How can a small protein hold on to a surface where greasy side chains lie among charged ones, and where backbone groups need hydrogen-bond partners once water is displaced? That is the problem at this site on the glycerol operon regulatory protein, a patch made mostly of strands and loops.

Target sequence: MSIPDITDSANYVKSVLKAFAILEQLDSAGEMSIGELSSRLSMNKATVHRLVSTLKHAGYVNQNQDTKKYSNGMKLLTLGNRVAERAGIRRVARPYLEELAKLTGETVNLGIKAGDRIIYIDKIESKSTIKVGLDIGTSIPMHCTGLGKAYLSFMPEEEVEELINNTIFERFTEHSIVDKDTLRTSLLEIRERGYSIDDEEYVIGLICFGAPIFDYHGNPIAAVSVSCPKYRVESKHQKIYADYILGTASKISRQMGYSL

The starting design, an 82-residue minibinder: MREALRFLAQFFQLRFDPRTLTLYRPDGSRVEARPIPPPADAFIKGEDTMVFRVDVPGFNYYVTFEYDPDTGELYVVLRRAR

Here is the predicted structure of the unmutated complex.
Amino acid sequence: MSIPDITDSANYVKSVLKAFAILEQLDSAGEMSIGELSSRLSMNKATVHRLVSTLKHAGYVNQNQDTKKYSNGMKLLTLGNRVAERAGIRRVARPYLEELAKLTGETVNLGIKAGDRIIYIDKIESKSTIKVGLDIGTSIPMHCTGLGKAYLSFMPEEEVEELINNTIFERFTEHSIVDKDTLRTSLLEIRERGYSIDDEEYVIGLICFGAPIFDYHGNPIAAVSVSCPKYRVESKHQKIYADYILGTASKISRQMGYSL
Amino acid sequence: MREALRFLAQFFQLRFDPRTLTLYRPDGSRVEARPIPPPADAFIKGEDTMVFRVDVPGFNYYVTFEYDPDTGELYVVLRRAR
């Protein structure tokens, strides 16, 4: 797979795209010299040498001491293994996300933890003719989102405390949780009832219901949510959404090997 | 367009006047929607896509409408303000 032509956008960092092109070419060929890379990628040798030296310093490329040719480093395997683990959850979860989206008629999200944030890895949009869009691929904070609070509530206590202590409690709305003690209380309540509620904490006008997905060890590996315009969710129907999200999360967790 | 404005009124708890197709804040001030060029990351990809921006004071985001006149599809997109 080649990297898109950098002339398509002035906002891209050209040297970063060129570095990825080198990694992809090394993957395809197995092992190459500076000269071979220069010829294949139509980059001058000085540029290739600088990029390869940088990649080698960062551990992404190794040099064979005998041939002096370069190949992709084992650091790529480490990153790829974590990506592959998360991609497995997306495939397993997808039919259950589709079921949840059909039952609720609302947007369904699947997210994973990345550092102190949640990254969306799958989404099924509402079938309404009027849809609410949030940027896909944008990370979201954990302290005031349905996905984040659901995930946090079931992490090991030591990891939760470390995350809480390093969290910048940005206020997004008048309802955002903005201090450690309020978040701790909220997480205890979520742990007791099994699901999270983000009631206009991140975005005014949205209410989100979230639940964790567990692996066979009982550790959270993802979270699922339903995101609704609040005016469409009558208060008497909130329990129904909670039951749906809990059922969906449970089904996905069982497919991941989790037993009650 | 009428349906989109009604949705925004419900979403942000604004008053909608269907006779003038105008949204008002609770204090009576008018909410302005202005056309903008479709952004590169627009949700709707049609050549005829219309995009409008609405600034909603008091929030750390703004709203865009993306409308495809050929399909009738409408996205209300919440965009993070810098």
């Amino acid at each position: 797979m080649s990297i898109p032509d950098i002339t398509d956008s002035a906002n891209y960092v050209k040297s970063v795209l060129k570095a990825f092109a080198i990694l992809e070419q090394l993957d395809s060929a197995g092992e190459m010299s500076i000269g071979e890379l220069s010829s294949r990628l139509s980059m001058n040798k000085a540029t290739v040498h600088r990029l390869v030296s940088t990649l080698k310093h960062a551990g992404y490329v190794n040099q064979n001491q005998d041939t002096k040719k370069y190949s992709n480093g084992m650091k790529l395997l480490t990153l790829g293994n974590r990506v592959a683990e998360r991609a497995g959850i997306r495939r397993v979860a997808r039919p259950y996300l589709e079921e949840l989206a059909k039952l609720t008629g609302e947007t369904v999200n699947l997210g994973i933890k990345a550092g102190d944030r949640i990254i969306y890895i799958d989404k099924i949009e509402s079938k309404s003719t009027i849809k609410v869009g949030l940027d896909i691929g944008t990370s979201i904070p954990m302290h005031c989102t349905g996905l984040g609070k659901a995930y946090l509530s079931f992490m090991p206590e030591e990891e939760v405390e470390e995350l809480i202590n390093n969290t910048i409690f940005e206020r997004f709305t008048e309802h955002s949780i903005v201090d450690k003690d309020t978040l701790r209380t909220s997480l205890l309540e979520i742990r007791e009832r099994g699901y999270s509620i983000d009631d206009e904490e991140y975005v005014i006008g949205l209410i989100c219901f979230g639940a964790p997905i567990f692996d066979y060890h009982g550790n959270p590996i993802a979270a699922v949510s339903v995101s609704c315009p609040k005016y469409r969710v009558e208060s008497k129907h909130q329990k129904i959404y909670a039951d749906y999200i809990l059922g969906t999360a449970s089904k996905i967790s069982r497919q991941m090997g989790y037993s009650l | 367009m009428r349906e989109a404005l009604r949705f925004l009124a419900q979403f942000f708890q604004l008053r909608f006047d269907p006779r003038t197709l105008t949204l008002y804040r609770p204090d009576g001030s008018r909410v302005e929607a202005r056309p903008i060029p479709p952004p590169a990351d627009a949700f709707i990809k049609g050549e005829d896509t219309m995009v409008f921006r609405v600034d909603v004071p008091g929030f750390n985001y703004y709203v865009t409408f993306e409308y495809d006149p050929d399909t009738g599809e409408l996205y209300v997109v919440l965009r993070r303000a810098r």

Every structure here is computed, and every effect on binding is a model's judgment of a predicted interface, not a measurement. Each candidate is compared with the parent, the best design up to that point.

## Position 12

Problem: What does F12->R do, putting a positive charge in place of an aromatic ring in the binder's first helix?

Solution: It brings a predicted loss, and F12 stays. Neither design can be placed reliably on the target, so contacts offer no explanation.

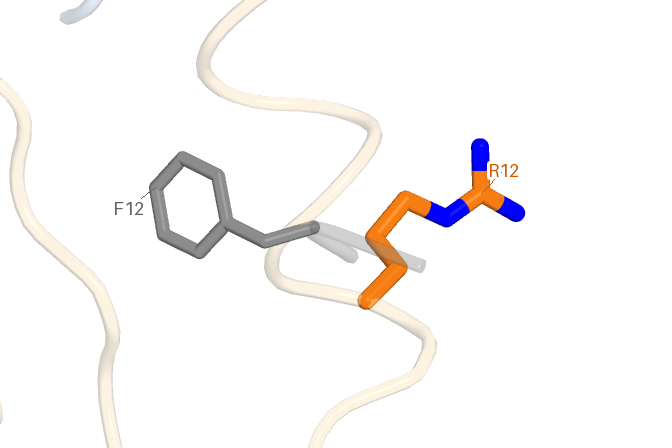
F12->R is shown with the old binder laid onto the new pose, the old side chain gray and the new one orange; target residues, blue in close-ups, are too distant to draw. Only one of the repeated predictions is pictured each time, with dashes for its possible hydrogen bonds; the text counts only contacts that most of the models share.

## Position 80

Problem: Does R80->A, which trims a long, charged side chain from the binder's fifth strand, make a difference?

Solution: Predicted binding is about the same, so the parent stands. How the binder docks is uncertain with either residue.

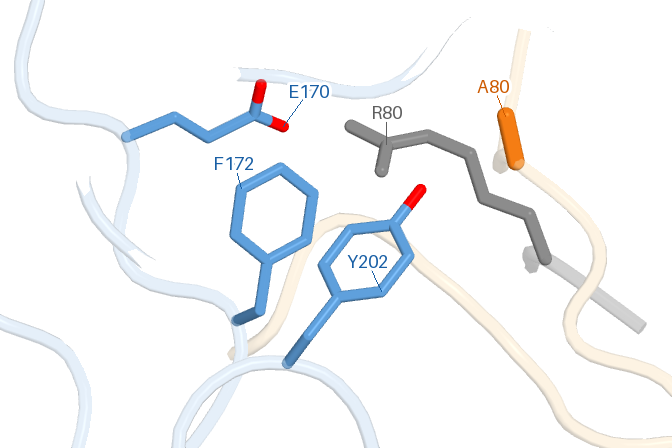
R80->A is shown with target residues E170, F172 and Y202.

## Position 77

Problem: What follows when V77->R adds a charge to that strand?

Solution: The prediction hardly moves, and valine is retained. Neither version has a dependable pose from which to read contacts.

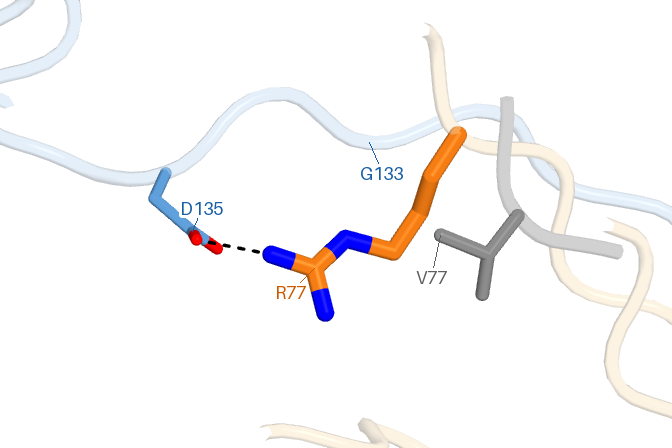
V77->R appears with the target's G133 and D135.

## Position 76

Problem: How does V76->I fare, enlarging a branched side chain in the binder's fifth strand by one carbon?

Solution: There is no appreciable predicted gain or loss. The extra bulk leaves the docking unresolved and is not kept.

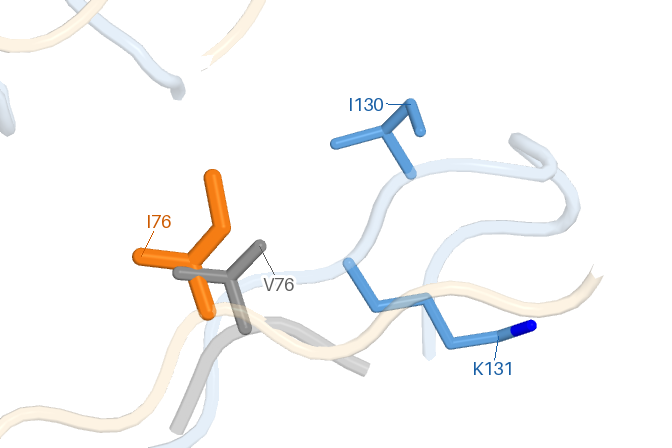
V76->I is drawn with target residues I130 and K131.

## Position 10

Problem: In the binder's first helix, what comes of Q10->R, exchanging a neutral amide for a longer, positive side chain?

Solution: The candidate is about level with the parent in predicted binding. Its placement is still in doubt, and Q10 remains.

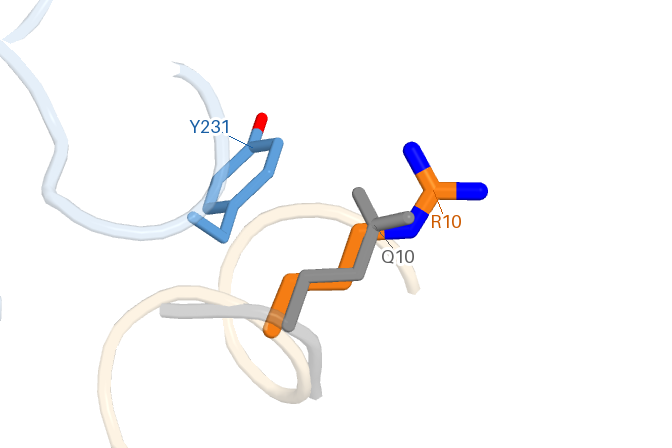
Q10->R is shown with the target's Y231.

## Position 59

Problem: What happens when F59->L replaces a ring in a binder loop with a smaller hydrophobic group?

Solution: Modelled binding is essentially unchanged, and the substitution is set aside. Neither side chain yields a trustworthy pose.

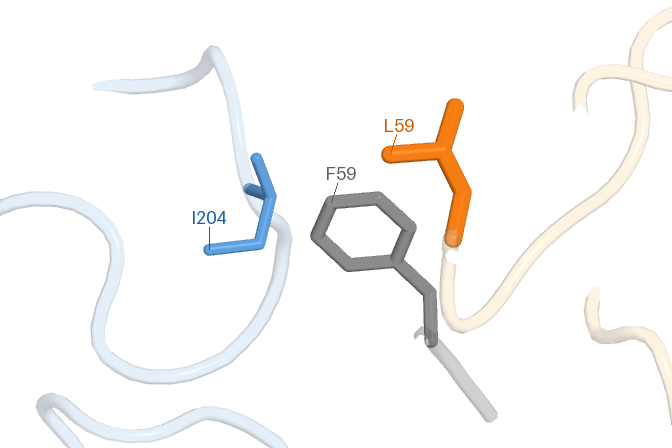
F59->L appears with target residue I204.

## Position 73

Problem: What is the effect of E73->M, which removes a negative charge from the binder's fifth strand?

Solution: The predicted effect is neutral, so glutamate stays. The complex remains too uncertain to interpret.

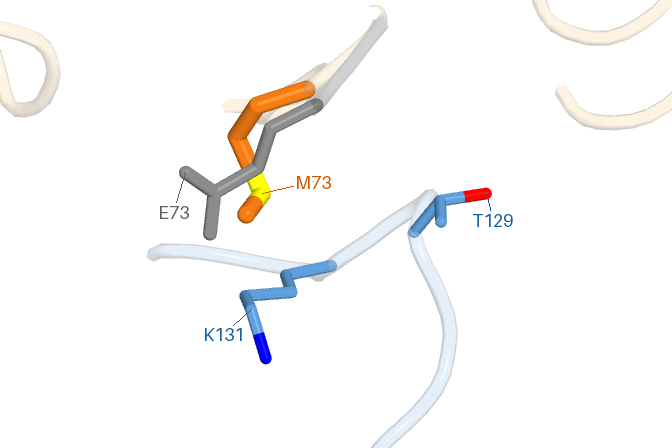
E73->M is drawn with the target's T129 and K131.

## Position 79

Problem: How does the same strand respond to R79->F, trading charge for an aromatic ring?

Solution: Little changes in the prediction. With no reliable contacts for either version, the starting design is still the parent.

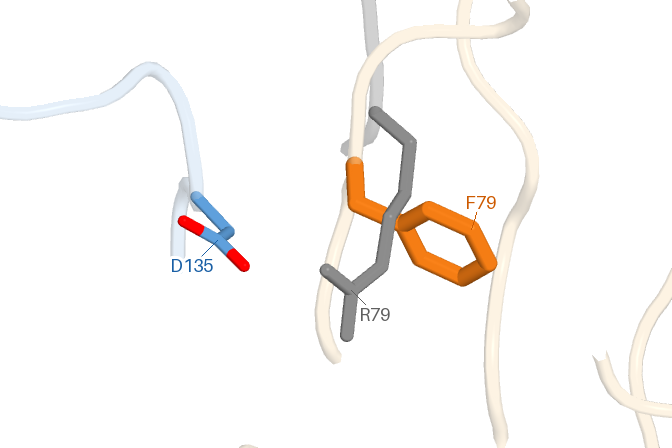
R79->F is shown with target residue D135.

## Position 59 again

Problem: What about F59->T, which gives the binder loop a short side chain bearing a hydroxyl?

Solution: This is a predicted gain, and the candidate becomes the parent. The binder now takes a credible pose, with T59 resting against the target's loop residues R171 and F172. Since leucine makes no difference here, losing the ring seems insufficient. Threonine's small size, branching or polarity may suit this partly charged loop.

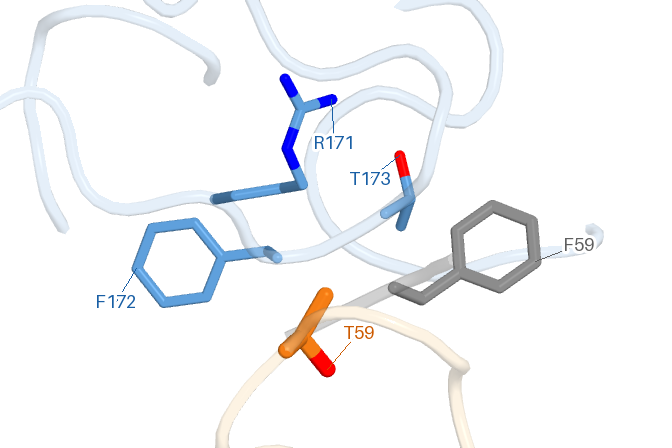
F59->T is shown with target residues R171, F172 and T173, the old binder laid onto the new pose.

## Position 61

Problem: What does Y61->L do in the binder's fourth strand?

Solution: A predicted loss results, and tyrosine is kept. In the parent, Y61 hydrogen-bonds to the target's E170 and lies against both E170 and F172. With leucine, the pose becomes uncertain again. Leucine has neither a hydroxyl to offer the acid nor a flat ring, and either absence could matter.

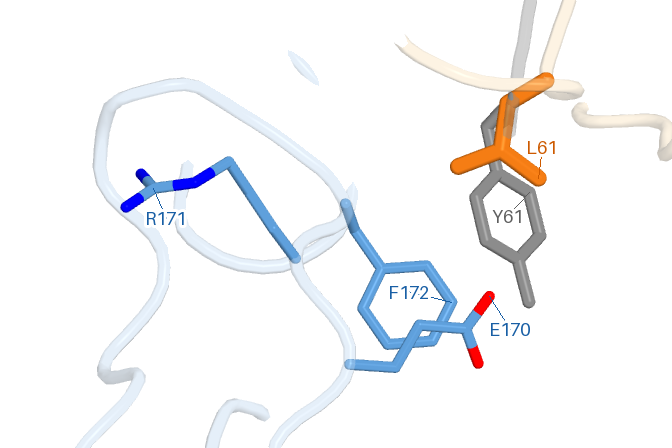
Y61->L appears with the target's E170, R171 and F172.

## Position 7

Problem: How does F7->L, from aromatic to aliphatic in the binder's first helix, compare with the parent?

Solution: The predicted gain is large, and L7 is carried forward with T59. Whereas F7 only grazes the target's I130, L7 settles against both T129 and I130. The binder's Q10 also comes into contact with I130, suggesting that the smaller side chain lets the helix sit more snugly.

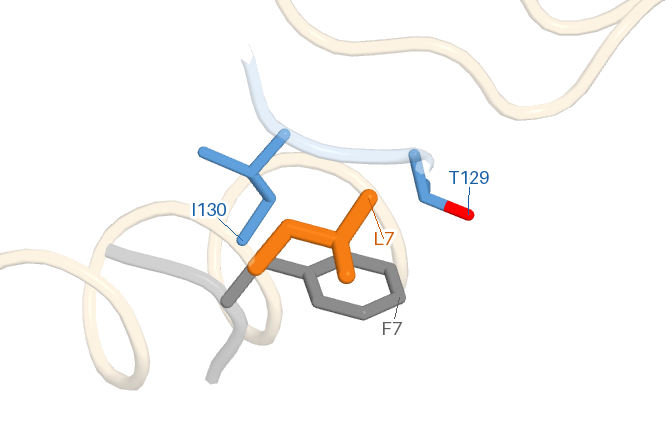
F7->L is drawn with target residues T129 and I130.

## Position 11

Problem: One turn along the binder helix, what comes of F11->V, another exchange of a ring for a smaller hydrophobe?

Solution: It causes a large predicted loss, so the parent is retained. F11 spans the target's I130, G205 and P229, while valine reaches only I130. The binder's L7 also loses T129 and I130, and its Q10 loses I130. The ring probably anchors the helix and so positions its neighbours.

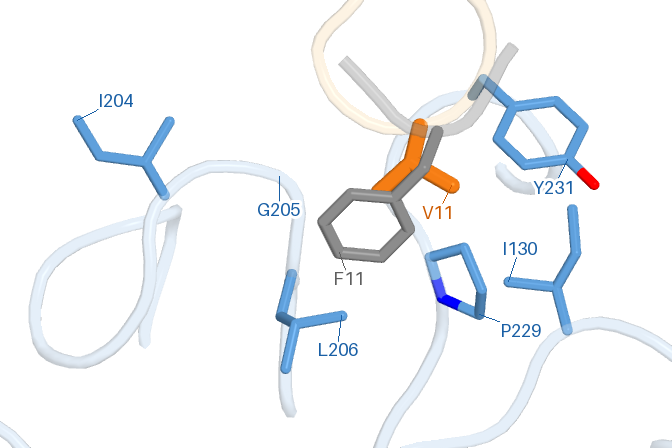
F11->V is shown with the target's I130, I204, G205, L206, P229 and Y231.

## Position 63

Problem: What happens when V63->Q places a longer, polar side chain on the binder's fourth strand?

Solution: A large predicted gain makes this candidate the parent. Valine has no consistent contact with the target, but glutamine lies against the target's I204 and hydrogen-bonds to its backbone. Binder residues F11, E73 and V76 also gain contacts with the target's I204, K131 and V132, respectively. The amide's reach may secure that loop and help seat the wider interface.

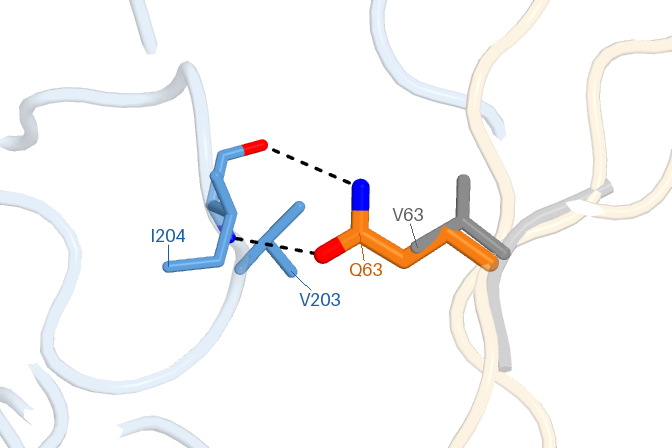
V63->Q appears with target residues V203 and I204.

## Position 11 again

Problem: With Q63 in place, how does the binder fare with F11->I, a branched side chain one carbon larger than valine?

Solution: The outcome is a predicted loss, and F11 stays. Isoleucine keeps the target's I130 and G205 but gives up I204, L206 and P229. The binder's L7 again parts from T129 and I130, and its Q10 from I130. Both replacements appear to lack the ring's reach, and their branching near the backbone may also suit a helix poorly.

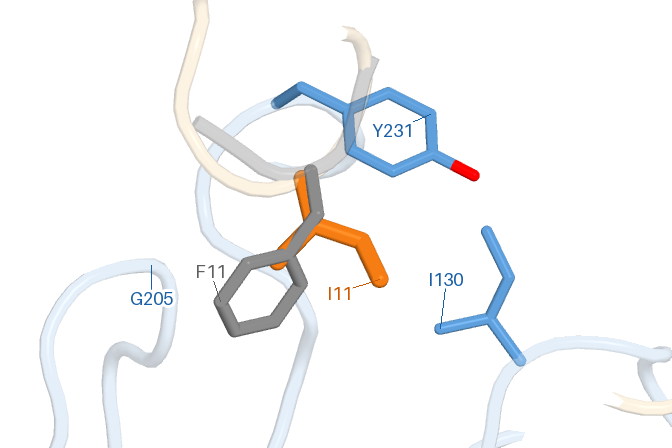
F11->I is shown with target residues I130, G205 and Y231, the old binder laid onto the new pose.

## What the target wants

The best design in this series combines F59->T, F7->L and V63->Q. It has a confidently modelled interface and a large predicted gain over the start.

Its sequence: MREALRLLAQFFQLRFDPRTLTLYRPDGSRVEARPIPPPADAFIKGEDTMVFRVDVPGTNYYQTFEYDPDTGELYVVLRRAR

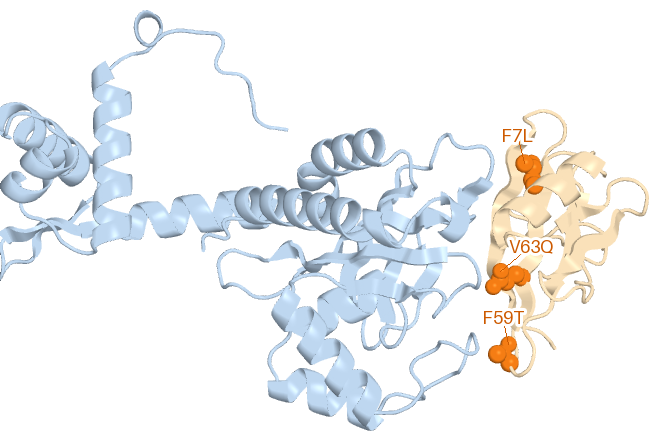
The whole final complex shows the target in pale blue and the binder in pale orange, with side chains that differ from the start as orange spheres.

On the binder's helix, the predictions favor hydrophobic side chains sized to their places: leucine at 7 against the target's T129 and I130, and phenylalanine at 11 bridging I130, the I204 to L206 stretch and P229. Facing the target's loops, they favor a small threonine at 59, a tyrosine at 61 that hydrogen-bonds to E170, and a glutamine at 63 that reaches the backbone of I204.

In the model, the binder's fifth strand adds backbone hydrogen bonds from L74 and V76 to the target's T129, K131 and G133. Its E73 and R80 form salt bridges with the target's K131 and E170, respectively. Substitutions on this strand come only from candidates with uncertain poses, so its side-chain preferences remain open.

The predictions disfavor valine or isoleucine at binder position 11, leucine at 61 and, without a structural explanation, arginine at 12. They also argue against keeping phenylalanine at 7 or 59, or a short valine at 63.